Engineer: The target is a DUF6968 domain-containing protein from a Chromatiales bacterium, possibly just one domain of it. The site spans strands and neighbouring loops, and the binder is a nanobody.

Target: MDVPIAKSEIIYCSTDGEELATVIQVGQLRQQDEQRWACDVEIPGVERKRTIHGDDSLHALILAMGFLADRLEYLVTTGASVLSPDTREPAPISKIVPRL

Starting nanobody: QVQLQESGGGLVQAGDSLRLSCAASGRTDDIYRMGWFRQAPGKEREFVAGIFLGSGTTHYADFVKGRFTISRDNVKNTVYLQMNSLKPEDTAVYYCAAWLDGPRIIGGKILRYWGQGTQVTVSS

Predicted structure:
């Protein structure tokens, strides 16, 4: 990801006990045509770059955040953990990628 | 600058229990997580159990299936692995691990300190 518009550092604990220092990244919003906007998301070493589309830039961003939350929630259900780097403790995904 | 000393391994029969201990010494203030890995001959080292020393939150590998319990004594900087209903496939060298707070590089694995290991052998 070239220049993210937002990022958040995490520590990813995989099910094999390894801990990876990484970052949740949200890319710049891009207009692809009149009714199609794109937002890239990535978590290096955890989730490859994914392109999320929406009807306008707000919709693309909202859907990209939803994808991140859903993906991380899924990984936690399989036994992984996401730590806050400040506390070094597992945190609920709603605290890391909130949906309010 | 952290040393980990395992104890409690040995030879037991299938169905028996063992309790492993791991005492940390040296610069222990930065340790935030401790855990156990194991390595059987010809296999890769695999995660068994871990505990976060602040919250006490625990995690277990799937093969544990409730047979093992990790616990801690933060006053002594010691973690324990209670292993019940042991099976021959649990035969391995068991290693204590500690994760320390410190500088980190994005994209880098968090380094662990390792003990020397303690042999657990389960005969049928």
């Amino acid at each position: 990801m070239d220049v993210p518009i937002a990022k958040s550092e995490i520590i990813y604990c995989s099910t094999d006990g390894e801990e990876l220092a990484t970052v949740i990244q949200v890319g710049q919003l891009r207009q692809q045509d009149e009714q199609r906007w794109a937002c890239d998301v990535e978590i290096p070493g955890v989730e490859r770059k994914r392109t999320i589309h929406g009807d306008d830039s707000l919709h693309a961003l909202i859907l990209a955040m939803g994808f991140l939350a859903d993906r991380l929630e899924y990984l936690v259900t399989t036994g992984a953990s996401v730590l806050s780097p400040d506390t070094r403790e597992p945190a609920p995904i709603s605290k890391i990628v909130p949906r309010l | 600058q952290v040393q980990l000393q395992e104890s409690g391994g040995g030879l037991v029969q299938a169905g028996d229990s063992l309790r492993l201990s791991c005492a940390a010494s040296g610069r222990t203030d930065d340790i935030y997580r401790m855990g156990w890995f194991r390595q059987a001959p010809g296999k890769e080292r695999e995660f068994v159990a871990g505990i976060f020393l602040g919250s006490g939150t625990t995690h277990y590998a799937d093969f544990v299936k409730g047979r093992f319990t990790i616990s801690r004594d933060n006053v002594k900087n010691t973690v324990y692995l209670q292993m019940n209903s042991l099976k021959p496939e649990d035969t391995a060298v068991y290693y204590c691990a500690a994760w320390l707070d410190g500088p980190r590089i994005i994209g880098g694995k968090i380094l662990r300190y390792w003990g020397q290991g303690t042999q657990v052998t389960v005969s049928s």

How do they meet?

Analyst: Every structure and binding outcome here is a computational prediction, not a measurement. Numbering runs sequentially along each chain, without an antibody scheme. The nanobody's CDR3 pairs backbone to backbone with target Glu19 and Ala21, CDR1 reaches target Glu19 and Arg88, and CDR2 lies against target Leu83, Glu89 and Pro90. Each design mutates the reference, the best nanobody so far.

Engineer: Phe52 in CDR2 rests on target Leu83 and Pro90, while Ile110 in CDR3 touches target Glu19 and bonds to its backbone. What do Phe52Asn and Ile110Val do?

Analyst: They give a much poorer predicted binder, with no reliable pose. Both shed hydrophobic surface, which may matter, but their effects can't be separated.

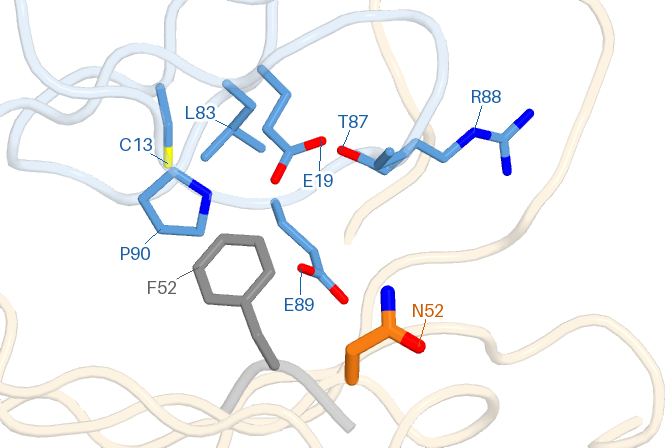
Phe52Asn near target Leu83 and Pro90, with the old side chain gray, the new one orange and target residues blue. Only one of the repeated predictions is pictured each time, with dashes for its possible hydrogen bonds; the text counts only contacts that most of the models share.

Engineer: What about Phe52Tyr at that same patch, with Leu100Pro? Leu100 only grazes target Arg88.

Analyst: The pair is predicted to impair binding. Tyr52 keeps the packing and adds a hydrogen bond to target Glu19, while Pro100 has no lasting contact. Proline may strain CDR3, or the hydroxyl may be costly to bury.

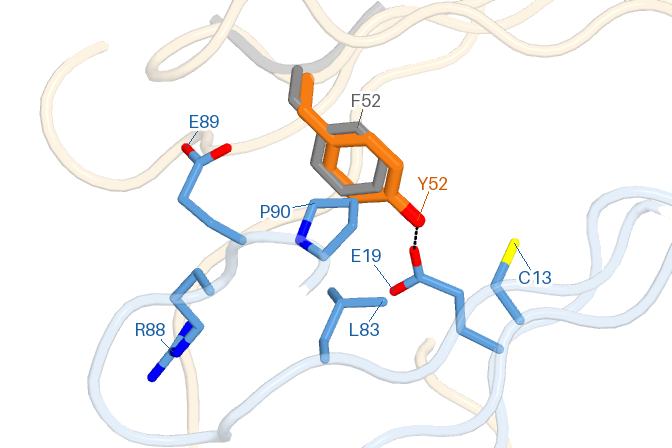
Phe52Tyr among target Glu19, Leu83 and Pro90.

Engineer: Gly108 in CDR3 makes a backbone hydrogen bond with target Ala21. How does Gly108Arg fare?

Analyst: It is a better predicted binder and becomes the reference. Arg108 keeps that bond and adds no contact, so the cause is unclear. It may stiffen the loop or complement this acidic site.

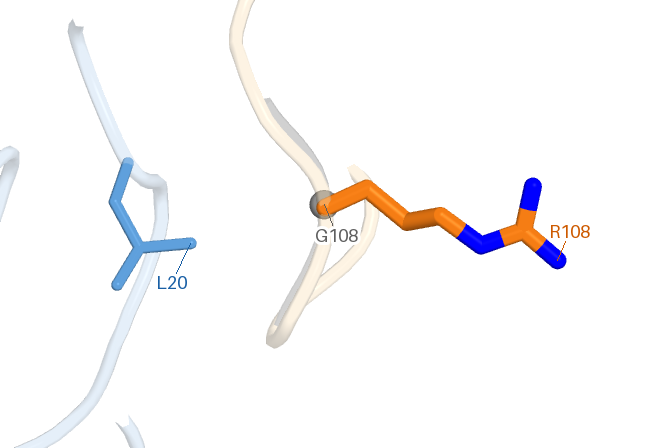
Gly108Arg beside target Leu20.

Engineer: Gly107 also bonds to the backbone of target Ala21, as Ile110 does to target Glu19. And Gly107Tyr with Ile110His?

Analyst: Expected affinity falls sharply, and no dependable pose emerges. Either ring could disturb the backbone pairing.

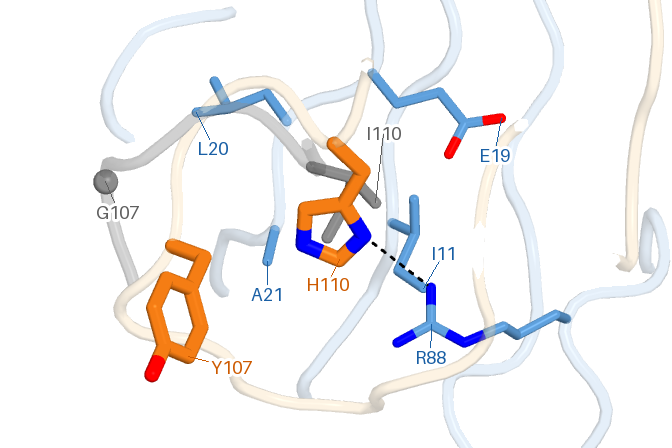
Ile110His and Gly107Tyr with target Ile11, Glu19 and Ala21.

Engineer: And Gly107Leu alone, at that same link to target Ala21?

Analyst: It is a poorer predicted binder. The bond survives, Leu107 reaches target Pro44, and the nanobody's Lys109 gains a salt bridge to target Glu18. Since added contacts don't help, the loop may need glycine's backbone freedom here.

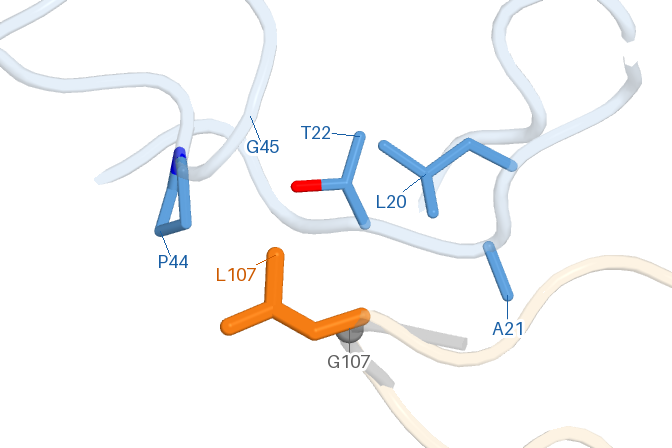
Gly107Leu near target Ala21, Thr22 and Pro44.

Engineer: Ser55 in CDR2 hydrogen-bonds to target Glu89 through both backbone and side chain. What happens with Ser55Arg?

Analyst: It is expected to reduce affinity greatly. The backbone bond stays and the Lys109 bridge appears again, but Arg55 merely lies against the glutamate. A short, well-placed hydroxyl seems worth more than an opposite charge.

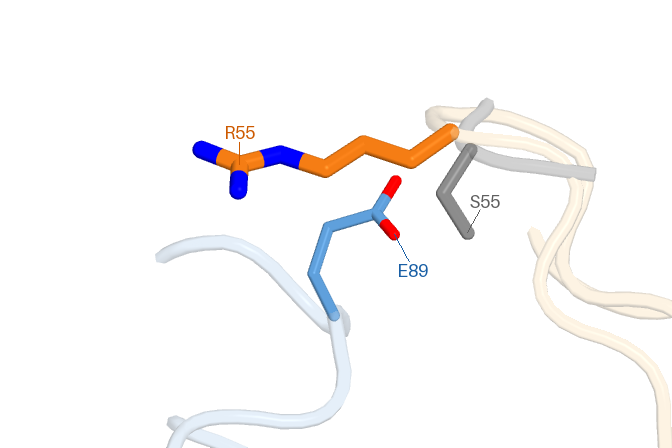
Ser55Arg beside target Glu89.

Engineer: Tyr32 in CDR1 packs against and hydrogen-bonds to target Glu19 and Arg88. Trp99 in CDR3 also leans on that glutamate. What of Tyr32Gly with Trp99Tyr?

Analyst: Together they are predicted to impair binding severely, leaving no credible pose. Removing one ring and shrinking the other probably leaves target Glu19 poorly enclosed.

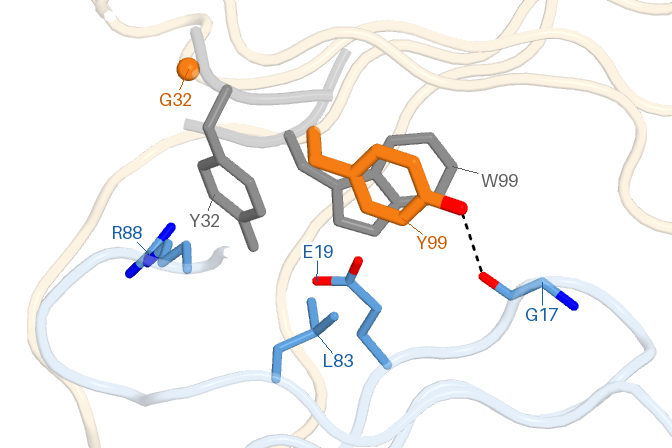
Trp99Tyr and Tyr32Gly around target Glu19 and Arg88.

Engineer: Back at Phe52, over target Leu83 and Pro90, what does Phe52Met do alone?

Analyst: The result is a far poorer predicted binder that can't be placed with confidence. Methionine is hydrophobic too, so the patch seems to want a flat, rigid ring.

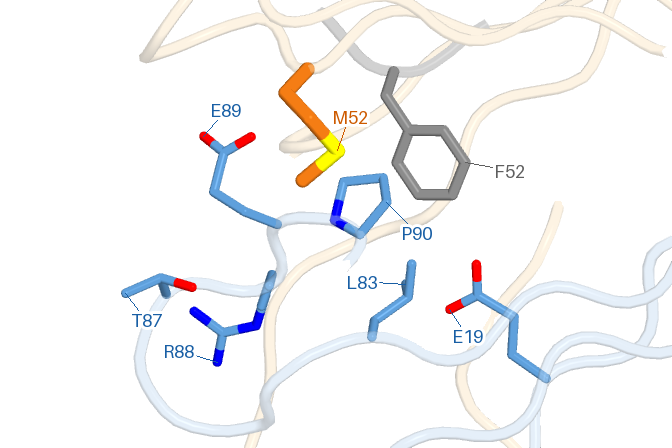
Phe52Met near target Leu83 and Pro90.

Engineer: Thr57 in CDR2 has no stable contact in the reference, and Asp101 in CDR3 packs on and salt-bridges target Arg88. How about Thr57Gln with Asp101Gly?

Analyst: These are expected to enhance affinity, and both carry forward. Gln57 reaches target Pro90, while Gly101 just brushes target Arg88. The nanobody's Arg104 and Lys109 gain salt bridges to target Glu9 and Glu18, though its Arg33 loses a bond to target Gly17. The new packing could help, as could removing an acid near an acidic surface.

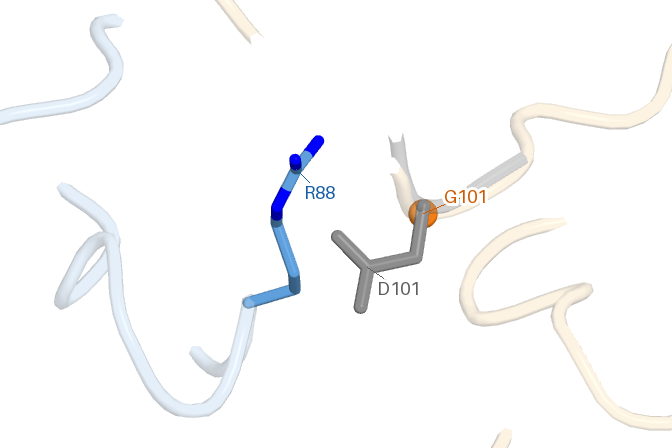
Asp101Gly beside target Arg88.

Engineer: Gly101 now hardly meets target Arg88, and Arg112 in CDR3 salt-bridges target Glu18. What follows from Gly101Ser with Arg112Asn?

Analyst: They are predicted to improve binding, making this the reference. Ser101 remains marginal and Asn112 has no persistent contact. The nanobody's Arg33 regains its bond to target Gly17 and packs on target Glu19, while Ile110 picks up target Ile11. The benefit may be indirect, and neither mutation can be credited alone.

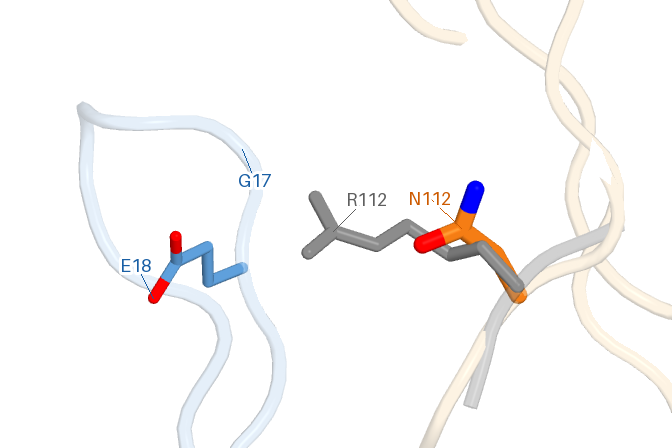
Arg112Asn near target Gly17 and Glu18.

Engineer: Lys109 lies along target Glu18 and forms a salt bridge with it. What about Lys109Tyr?

Analyst: Expected affinity drops steeply. Tyr109 touches target Glu18 and Leu20 but can't pair charges. The nanobody's Arg104 gains contacts with target Pro85 and Arg88, and both it and Ile110 lose their packing on target Ala21. With Arg112 gone, target Glu18 probably depends on this lysine.

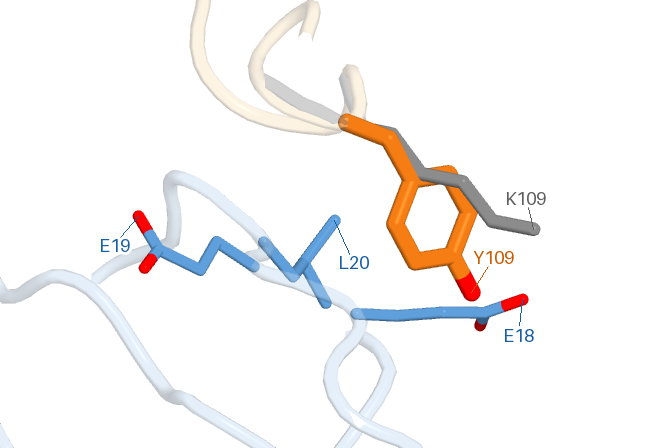
Lys109Tyr with target Glu18, Glu19 and Leu20.

Engineer: Tyr32 bonds to target Glu19 and packs on it and target Arg88. Ile106 in CDR3 covers target Glu9, Ala21, Thr22 and Val23. And Tyr32Pro with Ile106Phe?

Analyst: That is a much poorer predicted binder, without a trustworthy pose. Proline removes the ring and hydroxyl, and phenylalanine may crowd the strands. Either could be responsible.

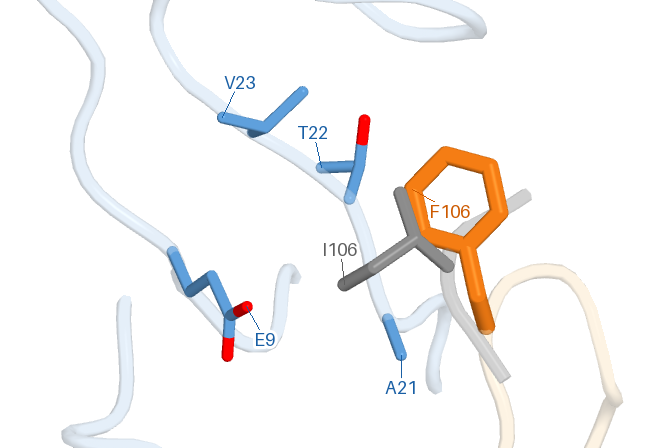
Ile106Phe against target Glu9, Ala21, Thr22 and Val23.

Engineer: Leu100 skims target Arg88. Ile110 sits on target Ile11 and Ala21, still bonded to target Glu19. How do Leu100Phe and Ile110Arg fare?

Analyst: They are predicted to impair binding heavily, and the pose is uncertain. Arginine would put a charge on a hydrophobic spot near target Arg88, though Phe100 may contribute.

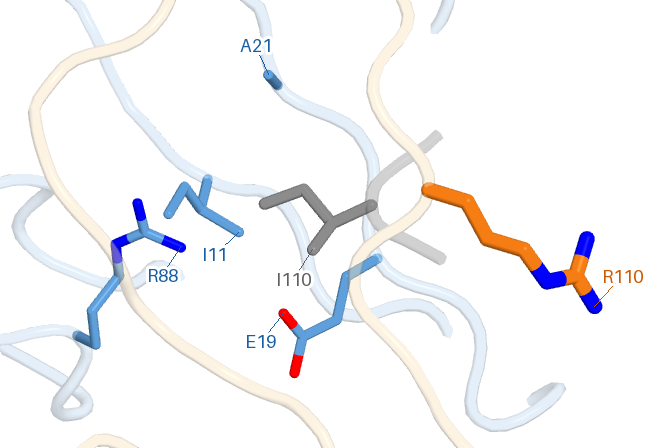
Ile110Arg overlaid on the reference pose, with target Ile11, Glu19, Ala21 and Arg88.

Engineer: Leu53 in CDR2 scarcely reaches target Glu89, and Gly107 has its backbone bond to target Ala21. What of Leu53Phe with Gly107Lys?

Analyst: A large loss of affinity is expected. Phe53 stays peripheral and Lys107 loses the bond. The nanobody's Arg108 meets target Pro44, but its Gly102 lets go of target Arg88, and its Arg104 of target Glu9 and Ile11. CDR3 seems displaced, which fits a preference for Gly107, though Phe53 isn't cleared.

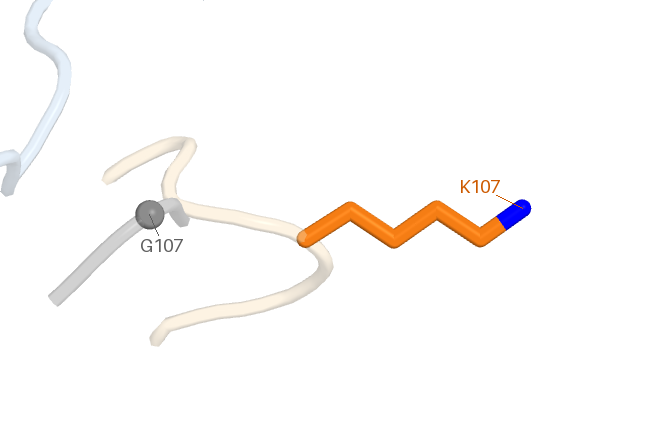
Gly107Lys, with the earlier binder overlaid on the new pose and no target residue near enough to draw.

Engineer: Ser55 holds target Glu89 by hydrogen bonds, and Gln57 rests on target Pro90. What do Ser55Thr and Gln57Arg do?

Analyst: They make a far poorer predicted binder, with no convincing pose. Threonine keeps a hydroxyl, but its methyl may crowd the loop, or arginine may fit badly.

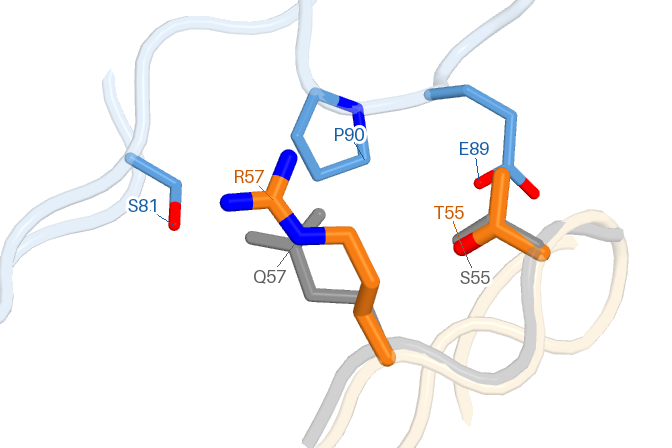
Ser55Thr and Gln57Arg overlaid on the reference pose, with target Ser81, Glu89 and Pro90.

Engineer: Trp99 presses against target Glu19. And Trp99Met?

Analyst: It is expected to reduce affinity. Met99 keeps that contact, and the nanobody's Tyr32 gains a bond to target Arg88. However, its Arg33, Phe37 and Ile110 lose packing on target Glu19, Gly17 and Ala21, respectively. The broad indole probably braces its neighbours.

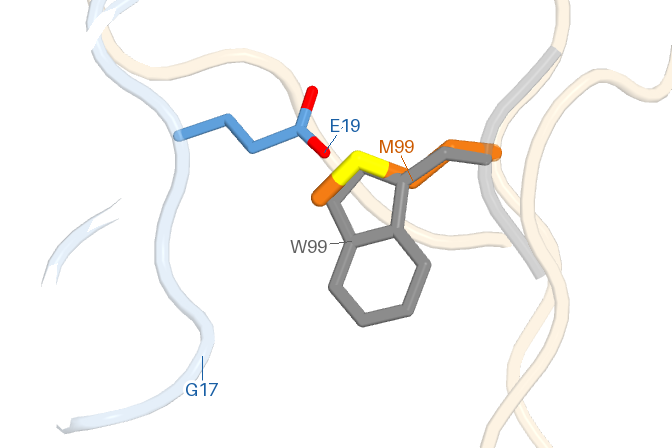
Trp99Met near target Gly17 and Glu19.

Engineer: Arg33 in CDR1 salt-bridges and packs on target Glu19 and bonds to the backbone of target Gly17. Ile106 covers target Glu9 and Ala21 through Val23. What about Arg33Phe with Ile106Val?

Analyst: The combination is predicted to impair binding greatly, and no pose is well supported. Phenylalanine can't supply arginine's charge or hydrogen bonds, a plausible cause, though valine also offers less packing.

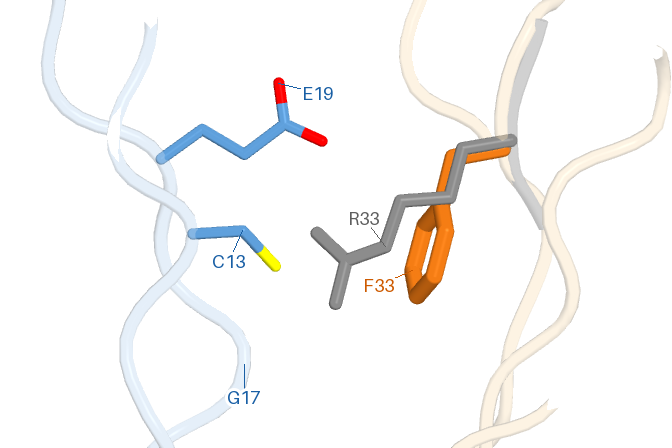
Arg33Phe overlaid on the reference pose, with target Cys13, Gly17 and Glu19.

Engineer: Which design is best overall?

Analyst: The one carrying Thr57Gln, Asp101Ser, Gly108Arg and Arg112Asn. It is a much better predicted binder than the start, with a confidently modelled interface.

Final nanobody: QVQLQESGGGLVQAGDSLRLSCAASGRTDDIYRMGWFRQAPGKEREFVAGIFLGSGQTHYADFVKGRFTISRDNVKNTVYLQMNSLKPEDTAVYYCAAWLSGPRIIGRKILNYWGQGTQVTVSS

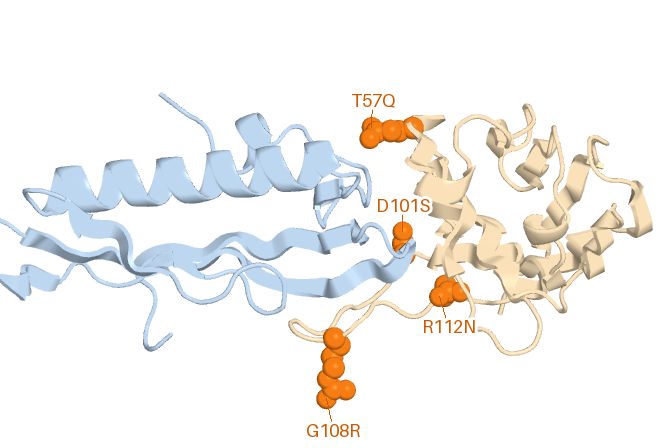
The final complex, with the target pale blue, the binder pale orange and side chains that differ from the start as orange spheres.

Engineer: So what does this target want from a binder?

Analyst: The predictions favor a CDR3 paired with the backbone of target Glu19 and Ala21, with glycine at 107, arginine at 108 and a positive Lys109 facing target Glu18. They favor a large Trp99 against target Glu19, an aromatic Phe52 on target Leu83 and Pro90, and a small Ser55 bonding to target Glu89.

The best design also keeps Tyr32 and Arg33 around target Glu19, and branched hydrophobic Ile106 and Ile110 on the strands, though these change only in pairs. Salt bridges from nanobody positions 101 and 112 appear dispensable. The predictions argue against bulk at 55 or 107, losing the rings at 52 or 99, and trading the charge at 109 for more packing.